Client: The target is GlmU from Actinomycetota, the bifunctional UDP-N-acetylglucosamine diphosphorylase/glucosamine-1-phosphate N-acetyltransferase.

Target sequence: MNDRWQLALAERELRARINKQWLANGVTMVDPRQTFIDVTVQIGKDVTLLPGTILQGATVIGDNCEIGPNTRLIDTVVGSGSHVESTVARTSTIGKNAHVGPFANLEPRSSVADNAITSSFYDGQQ

Starting nanobody, numbered sequentially: EVQLVESGGGLVQPGGSLRLSCAASGFTFSDSTMSWVRQAPGKGLEWIGTIGFNGVTAYNPSLKSLVTISRDNSKNTLYLQMNSLRAEDTATYYCAAVVIYSDSSGFDARRYWGQGTTVTVSS

The two are predicted to dock like this:
Amino acid sequence: MNDRWQLALAERELRARINKQWLANGVTMVDPRQTFIDVTVQIGKDVTLLPGTILQGATVIGDNCEIGPNTRLIDTVVGSGSHVESTVARTSTIGKNAHVGPFANLEPRSSVADNAITSSFYDGQQ
Amino acid sequence: EVQLVESGGGLVQPGGSLRLSCAASGFTFSDSTMSWVRQAPGKGLEWIGTIGFNGVTAYNPSLKSLVTISRDNSKNTLYLQMNSLRAEDTATYYCAAVVIYSDSSGFDARRYWGQGTTVTVSS
């Protein structure tokens, strides 16, 4: 049995089920095949996920956020109304109505304040 | 006042096992998503894994075979079981909580951190 092939098929099926549930709950996905959401993630209302978005761990996306494209959030809280573009964030907090990226890196325990607008290539550190 | 207090750290021999606990207070534990993270000396924080309020888990793929996360909502306690410990697992281990608060403006989520407990794997 080819464990890697069978695992990939199982992951594809799980992704489809998770994404279908979020779509039914009012999340917009531009391309569900390129949207990856762990079962532990929570997402608010009227959120838009752009292609290449990866949401992992205890990540929480507040209402009315736009996340992506090409954005990976691990254990990261994003306040309502925020836009996070082409960003890697780990164990960090993004406030409400913030604009993060493109090409931002948020190191663990860092934060972006409410209403902040980051520069390109922003490097957030604790 | 929210508090997360880790315990169970200490010195352990290579190959050994250890169970860490995180006692939580000051919020509704059964509504929280809980994570373990660690920081080896001189390194950045590394996410270990996450357990949702309903008991589903997600793990860092590189650690998945070595760790098990569980929770006991009746005791407001999060657990990390670690097996086959190696010197590279020496770190300070932190628990973290994400608590969701709903209000008229939508989701509001707060992140809380514990103080950490130190695990040393050494002969």

Consultant: Every structure and binding outcome here comes from prediction rather than measurement.

Client: Does mutating the binder's Thr33 to Asn, Val56 to Phe and Ala109 to Tyr compromise recognition?

Consultant: Yes, predicted recognition suffers badly. The original residues pack against target Ala58, Val39 and the Val60/Val77 pair, respectively. The variant has no reliable pose, so crowding by the new rings is only a guess.

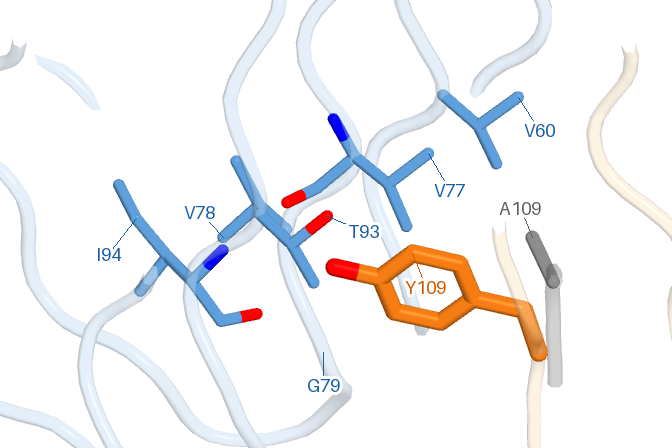
Ala109 to Tyr, overlaid on the earlier pose near target Val60 and Val77, with the old side chain gray, the new orange and the target blue. Throughout, dashed lines are the polar contacts of just the one model drawn; only those that persist from model to model count as bonds in the text.

Client: Do Ser32 to Ala and Arg110 to Lys strengthen binding?

Consultant: Yes, predicted binding strengthens, and this variant becomes the incumbent. Neither position steadily touches the target before or after, so contacts don't explain the gain.

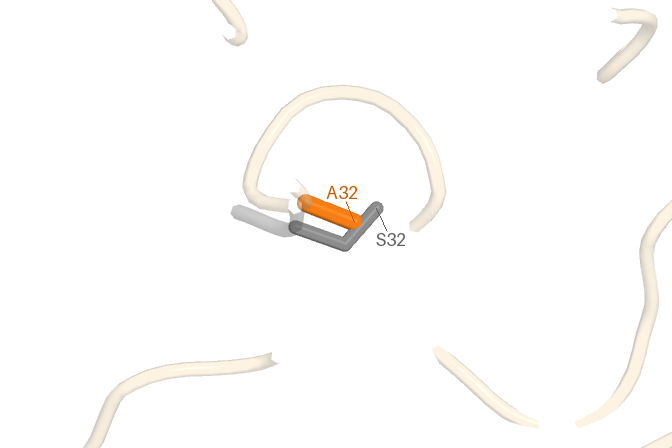
Ser32 to Ala, with no target residue near enough to draw.

Client: After binder Ala58 to Lys and Val98 to Ile, does it bind more or less avidly?

Consultant: Far less avidly, the prediction suggests. Binder Ala58 rests on target Asp38, and Val98 on target Ala58. Lysine might seem a natural partner for aspartate, but no dependable pose emerges to support that pairing.

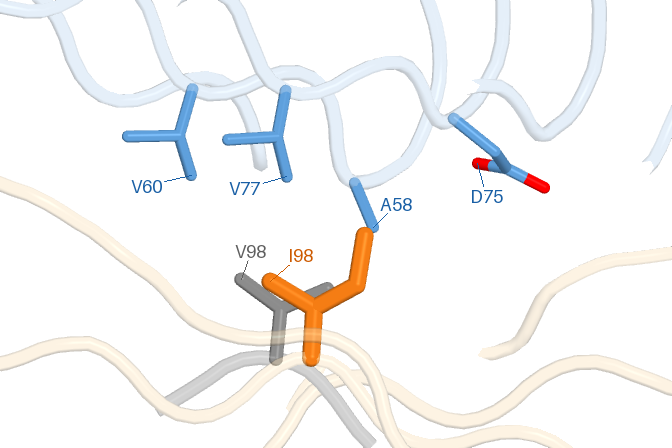
Val98 to Ile beside target Ala58, Val60 and Val77.

Client: Would a variant with Thr57 to Val and Phe107 to Gln bind weaker than the incumbent, or stronger?

Consultant: Weaker, by prediction. Position 57 loses a marginal contact. Gln107 keeps backbone hydrogen bonds to target Asp63 and Ser80 but loses the ring's packing on target Gln42, Ile43, Gly44 and Val60. That loss may outweigh new links from binder Asp103 and Ser105 to target Lys96.

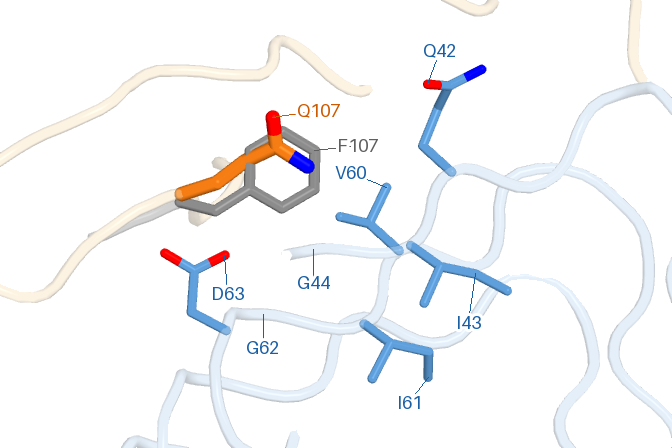
Phe107 to Gln beside target Gln42, Ile43, Gly44 and Val60.

Client: Suppose I introduce Thr50 to Ile, Ile100 to Thr and Arg111 to Asn. What happens?

Consultant: Computed binding falls sharply, leaving no trustworthy pose. In the incumbent, Thr50 hydrogen-bonds to target Asp75 and the Ala58 backbone, Ile100 packs on target Gln42 and Val60, and Arg111 bonds to target Asp75, Thr91, Ser92 and Thr93. Losing the hydroxyl, the hydrophobic bulk or arginine's reach could each hurt.

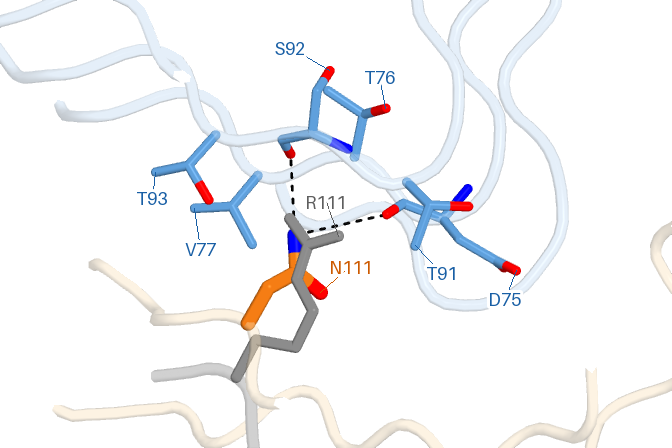
Arg111 to Asn near target Asp75, Thr91, Ser92 and Thr93.

Client: Do Gly52 to Thr and Phe53 to Tyr compromise recognition?

Consultant: Yes, severely in the model, and the pose is uncertain. Gly52 grazes target Thr40, while Phe53 has no stable contact. This CDR2 loop may need glycine's small size or flexibility, though the pair doesn't isolate that.

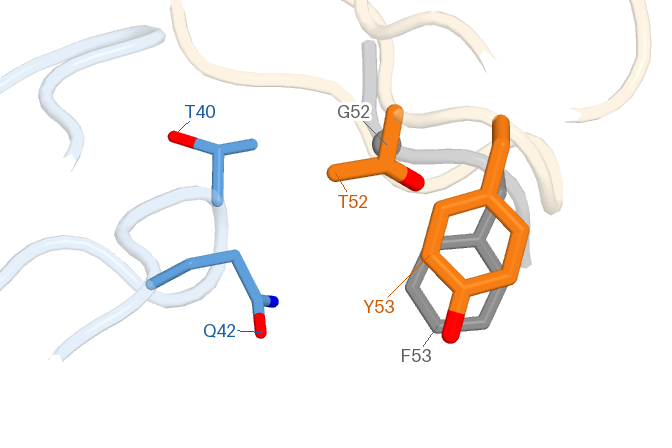
Gly52 to Thr and Phe53 to Tyr near target Thr40 and Gln42.

Client: Do Thr50 to Phe and Gly106 to Gln strengthen binding?

Consultant: No, predicted binding gets much weaker, with no convincing pose. Gly106 only brushes target Asp63, but Thr50 nestles against target Thr40, Gly57 and Ala58. Phenylalanine cannot make threonine's side-chain hydrogen bonds and may not fit.

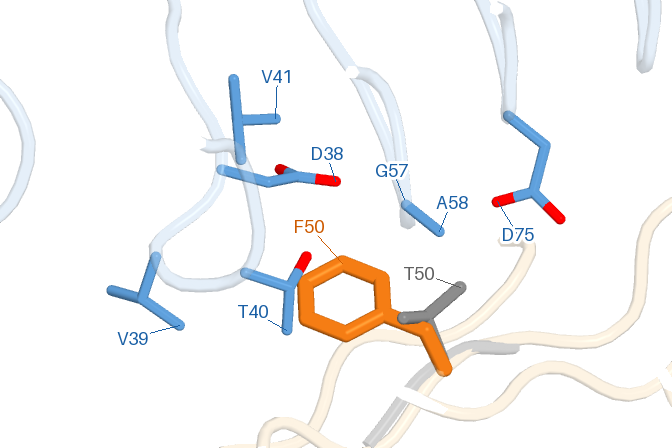
Thr50 to Phe, overlaid on the earlier pose near target Thr40, Gly57, Ala58 and Asp75.

Client: After Ala109 to Leu and Arg111 to Leu, is binding more or less avid?

Consultant: Much less avid, it seems from the model, which cannot place the binder reliably. Leucine may crowd target Val60 and Val77 where alanine fits, and at 111 it cannot reproduce arginine's hydrogen bonds.

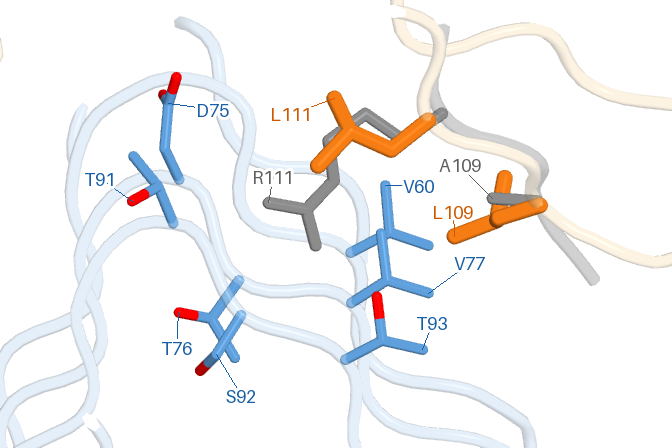
Ala109 to Leu and Arg111 to Leu, overlaid on the earlier pose near target Val60, Asp75, Val77 and Thr91.

Client: Would Phe53 to Tyr with Ile100 to Tyr bind weaker than the incumbent, or stronger?

Consultant: Much stronger, by prediction, and both mutations carry forward. Tyr53 now packs on target Gln42, while Tyr100 keeps the contacts with target Gln42 and Val60. A ring with a polar tip plausibly suits this mixed surface. Elsewhere, Val56 reaches target Thr40, Asp103 forms a salt bridge with target Lys96, and the Ser105 backbone bonds to target Ser80. Tyr53's presence here also points suspicion at Thr52 in the earlier loss.

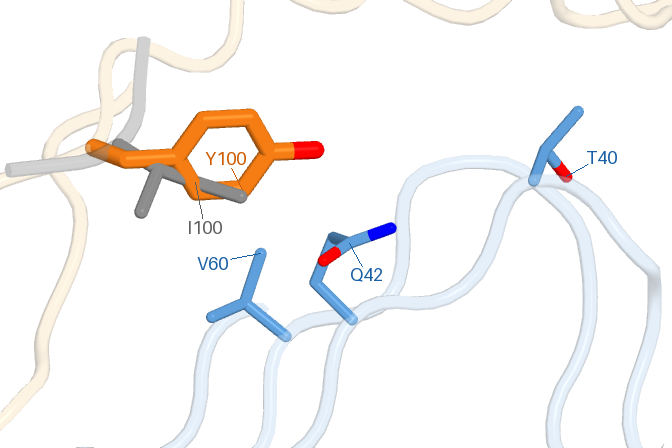
Ile100 to Tyr beside target Thr40, Gln42 and Val60.

Client: What happens if I introduce Asp31 to Ser, Val56 to Gly and Val98 to Met?

Consultant: Predicted binding increases, making this the incumbent. Val98 touches only target Ala58, whereas the longer, flexible methionine also reaches target Val60 and Val77, a plausible hydrophobic gain. Gly56 gives up most packing on target Val39 and Thr40, and position 31 has no steady contact either way. Binder Lys64 gains a salt bridge with target Glu11, and Arg111 a hydrogen bond to target Thr93. No single mutation can claim the credit.

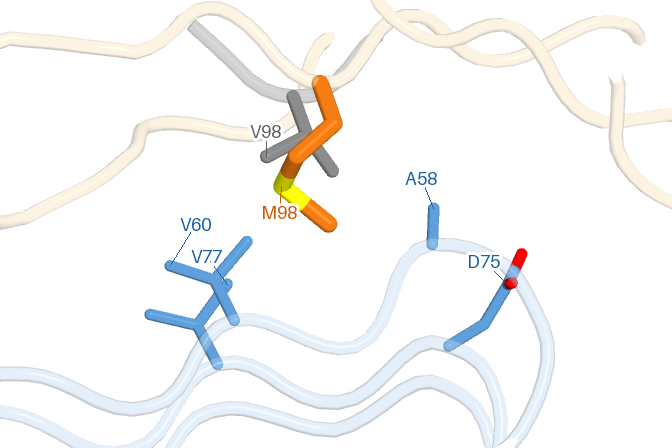
Val98 to Met beside target Ala58, Val60 and Val77.

Client: Do Ser105 to Thr, Phe107 to Asn and Arg111 to Asn compromise recognition?

Consultant: Yes, modelled recognition is heavily compromised. Position 105 lets go of target Ser80 and Lys96, position 107 loses all steady contact, and Asn111 keeps only the bond to the target's Asp75 backbone. The pose shifts and binder Leu45, Trp47 and Lys64 lose contacts too, suggesting that CDR3 helps seat the framework.

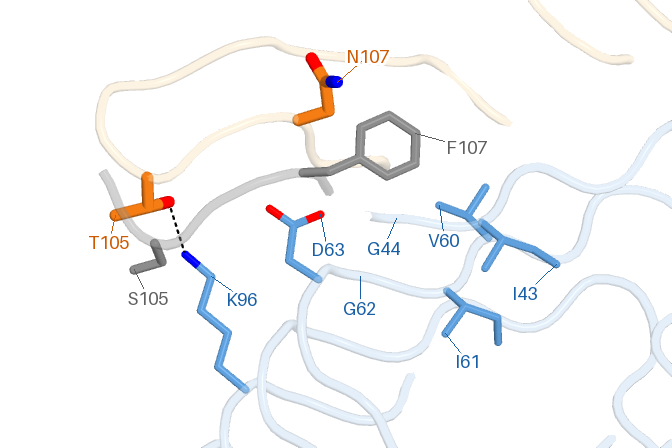
Phe107 to Asn and Ser105 to Thr near target Val60, Asp63 and Lys96.

Client: Do Asp108 to Ser and Ala109 to Val strengthen binding?

Consultant: No, expect much weaker binding, with no settled pose. Asp108 only skims target Val60, Val77 and Lys96, while Ala109 packs on that Val60. Even valine may be too bulky there, although losing a negative charge near the lysine could also matter.

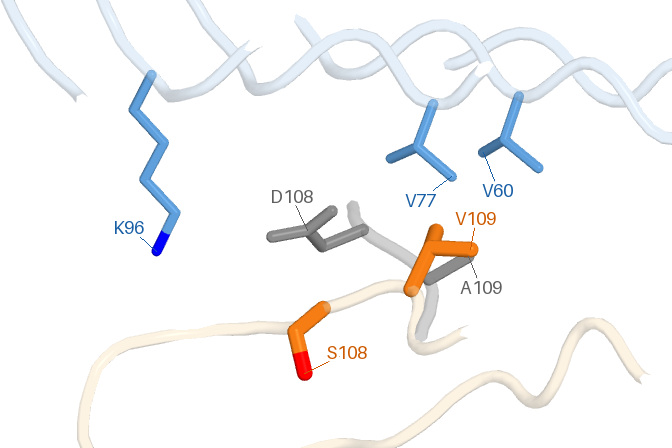
Ala109 to Val and Asp108 to Ser, overlaid on the earlier pose near target Val60, Val77 and Lys96.

Client: After Ser31 to Asp and Tyr53 to Pro, is binding more or less avid?

Consultant: Apparently neither; predicted binding looks about the same, and the incumbent stays. Position 31 still lacks a steady contact, and proline drops the packing on target Gln42. That contact seems dispensable, hinting that Tyr100 matters more than Tyr53.

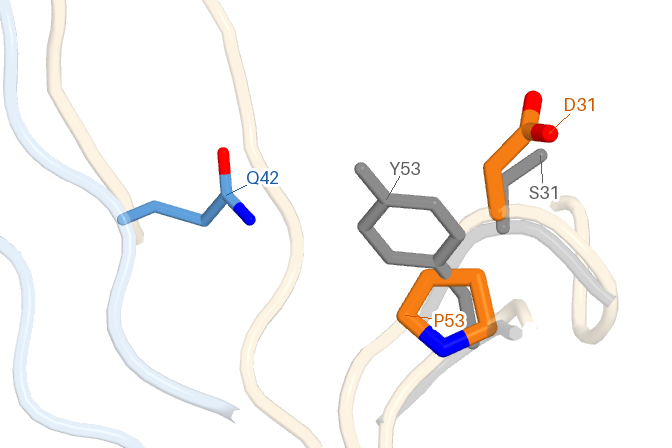
Tyr53 to Pro and Ser31 to Asp, shown with target Gln42.

Client: Would binder Ala58 to Asn with Met98 to Ile bind weaker or stronger?

Consultant: Weaker, the model suggests. Asn58 adds a hydrogen bond to target Asp38, but Ile98 retains only target Ala58, losing Val60 and Val77. Also gone are Trp47's packing on target Gln56, Thr50's bond to target Asp75 and Lys64's salt bridge. One new bond probably cannot repay those losses.

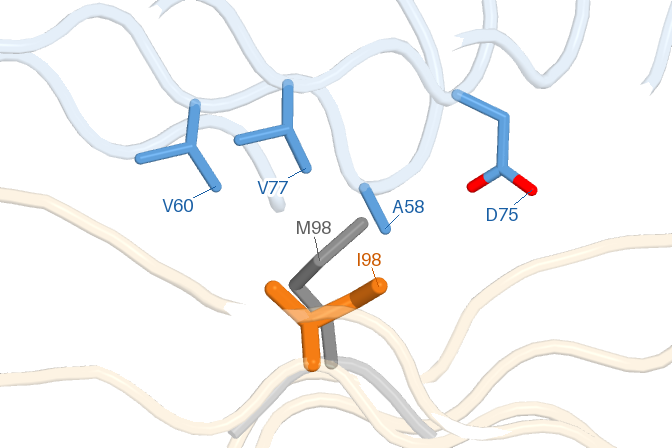
Met98 to Ile beside target Ala58, Val60 and Val77.

Client: Say I introduce Gly56 to Ile and Lys110 to Arg. What happens to binding?

Consultant: It is predicted to decrease steeply. Ile56 packs on target Val39, which glycine hardly reaches, but Lys64's salt bridge to target Glu11 disappears. Neither residue at 110 has a steady contact, so the size of the drop is poorly explained.

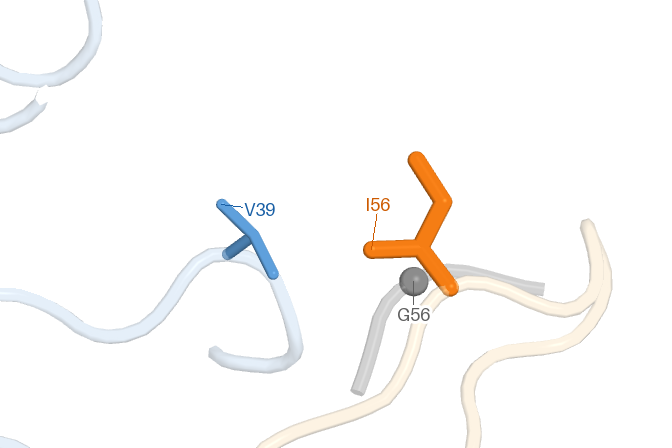
Gly56 to Ile beside target Val39.

Client: Do Tyr100 to His, Phe107 to Ser and Arg111 to Ser compromise recognition?

Consultant: Yes, predicted recognition is far poorer, without a credible pose. Tyr100 and Phe107 both cover target Gln42 and Val60, and Arg111 bonds to target Asp75, Ser92 and Thr93. The smaller replacements probably cannot span those sites.

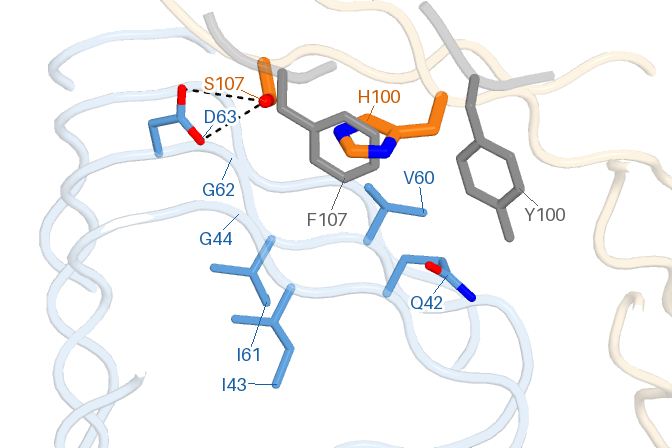
Phe107 to Ser and Tyr100 to His near target Gln42, Gly44 and Val60.

Client: Which design is best overall?

Consultant: The incumbent, predicted to bind far better than the start. It carries Asp31 to Ser, Ser32 to Ala, Phe53 to Tyr, Val56 to Gly, Val98 to Met, Ile100 to Tyr and Arg110 to Lys.

Its sequence: EVQLVESGGGLVQPGGSLRLSCAASGFTFSSATMSWVRQAPGKGLEWIGTIGYNGGTAYNPSLKSLVTISRDNSKNTLYLQMNSLRAEDTATYYCAAMVYYSDSSGFDAKRYWGQGTTVTVSS

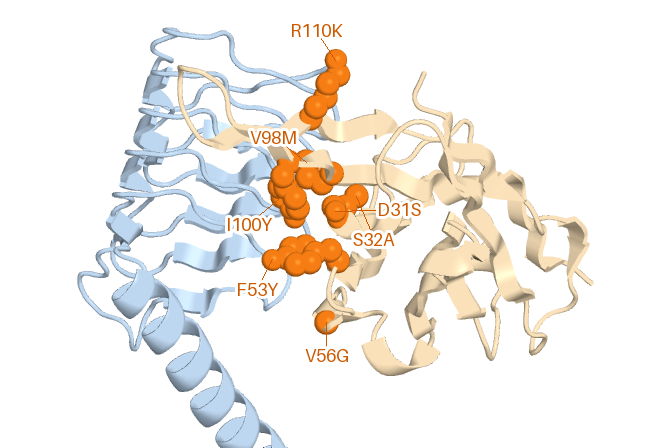
The final complex, with the target pale blue, the binder pale orange and the mutated side chains as orange spheres.

Client: What does this target want from a binder?

Consultant: The predictions favor a CDR3 that covers the target's patch around Gln42, Ala58, Val60 and Val77, using a long, flexible Met98, aromatic Tyr100 and Phe107, and a small Ala109. Polar contacts surround it: Arg111 reaches the target backbone, Asp103 and Ser105 engage target Lys96, and Lys64 pairs with target Glu11. Binder Ser35, Trp47 and Thr50 hydrogen-bond to target Asp75, while framework Leu45 and Trp113 pack on target Arg109.

They disfavor variants that enlarge binder positions 50, 52, 56, 58 or 109, put isoleucine at 98, or replace Phe107 or Arg111. They also lean toward lysine at 110, for unclear reasons. Since every variant combines mutations, each of these preferences remains an inference.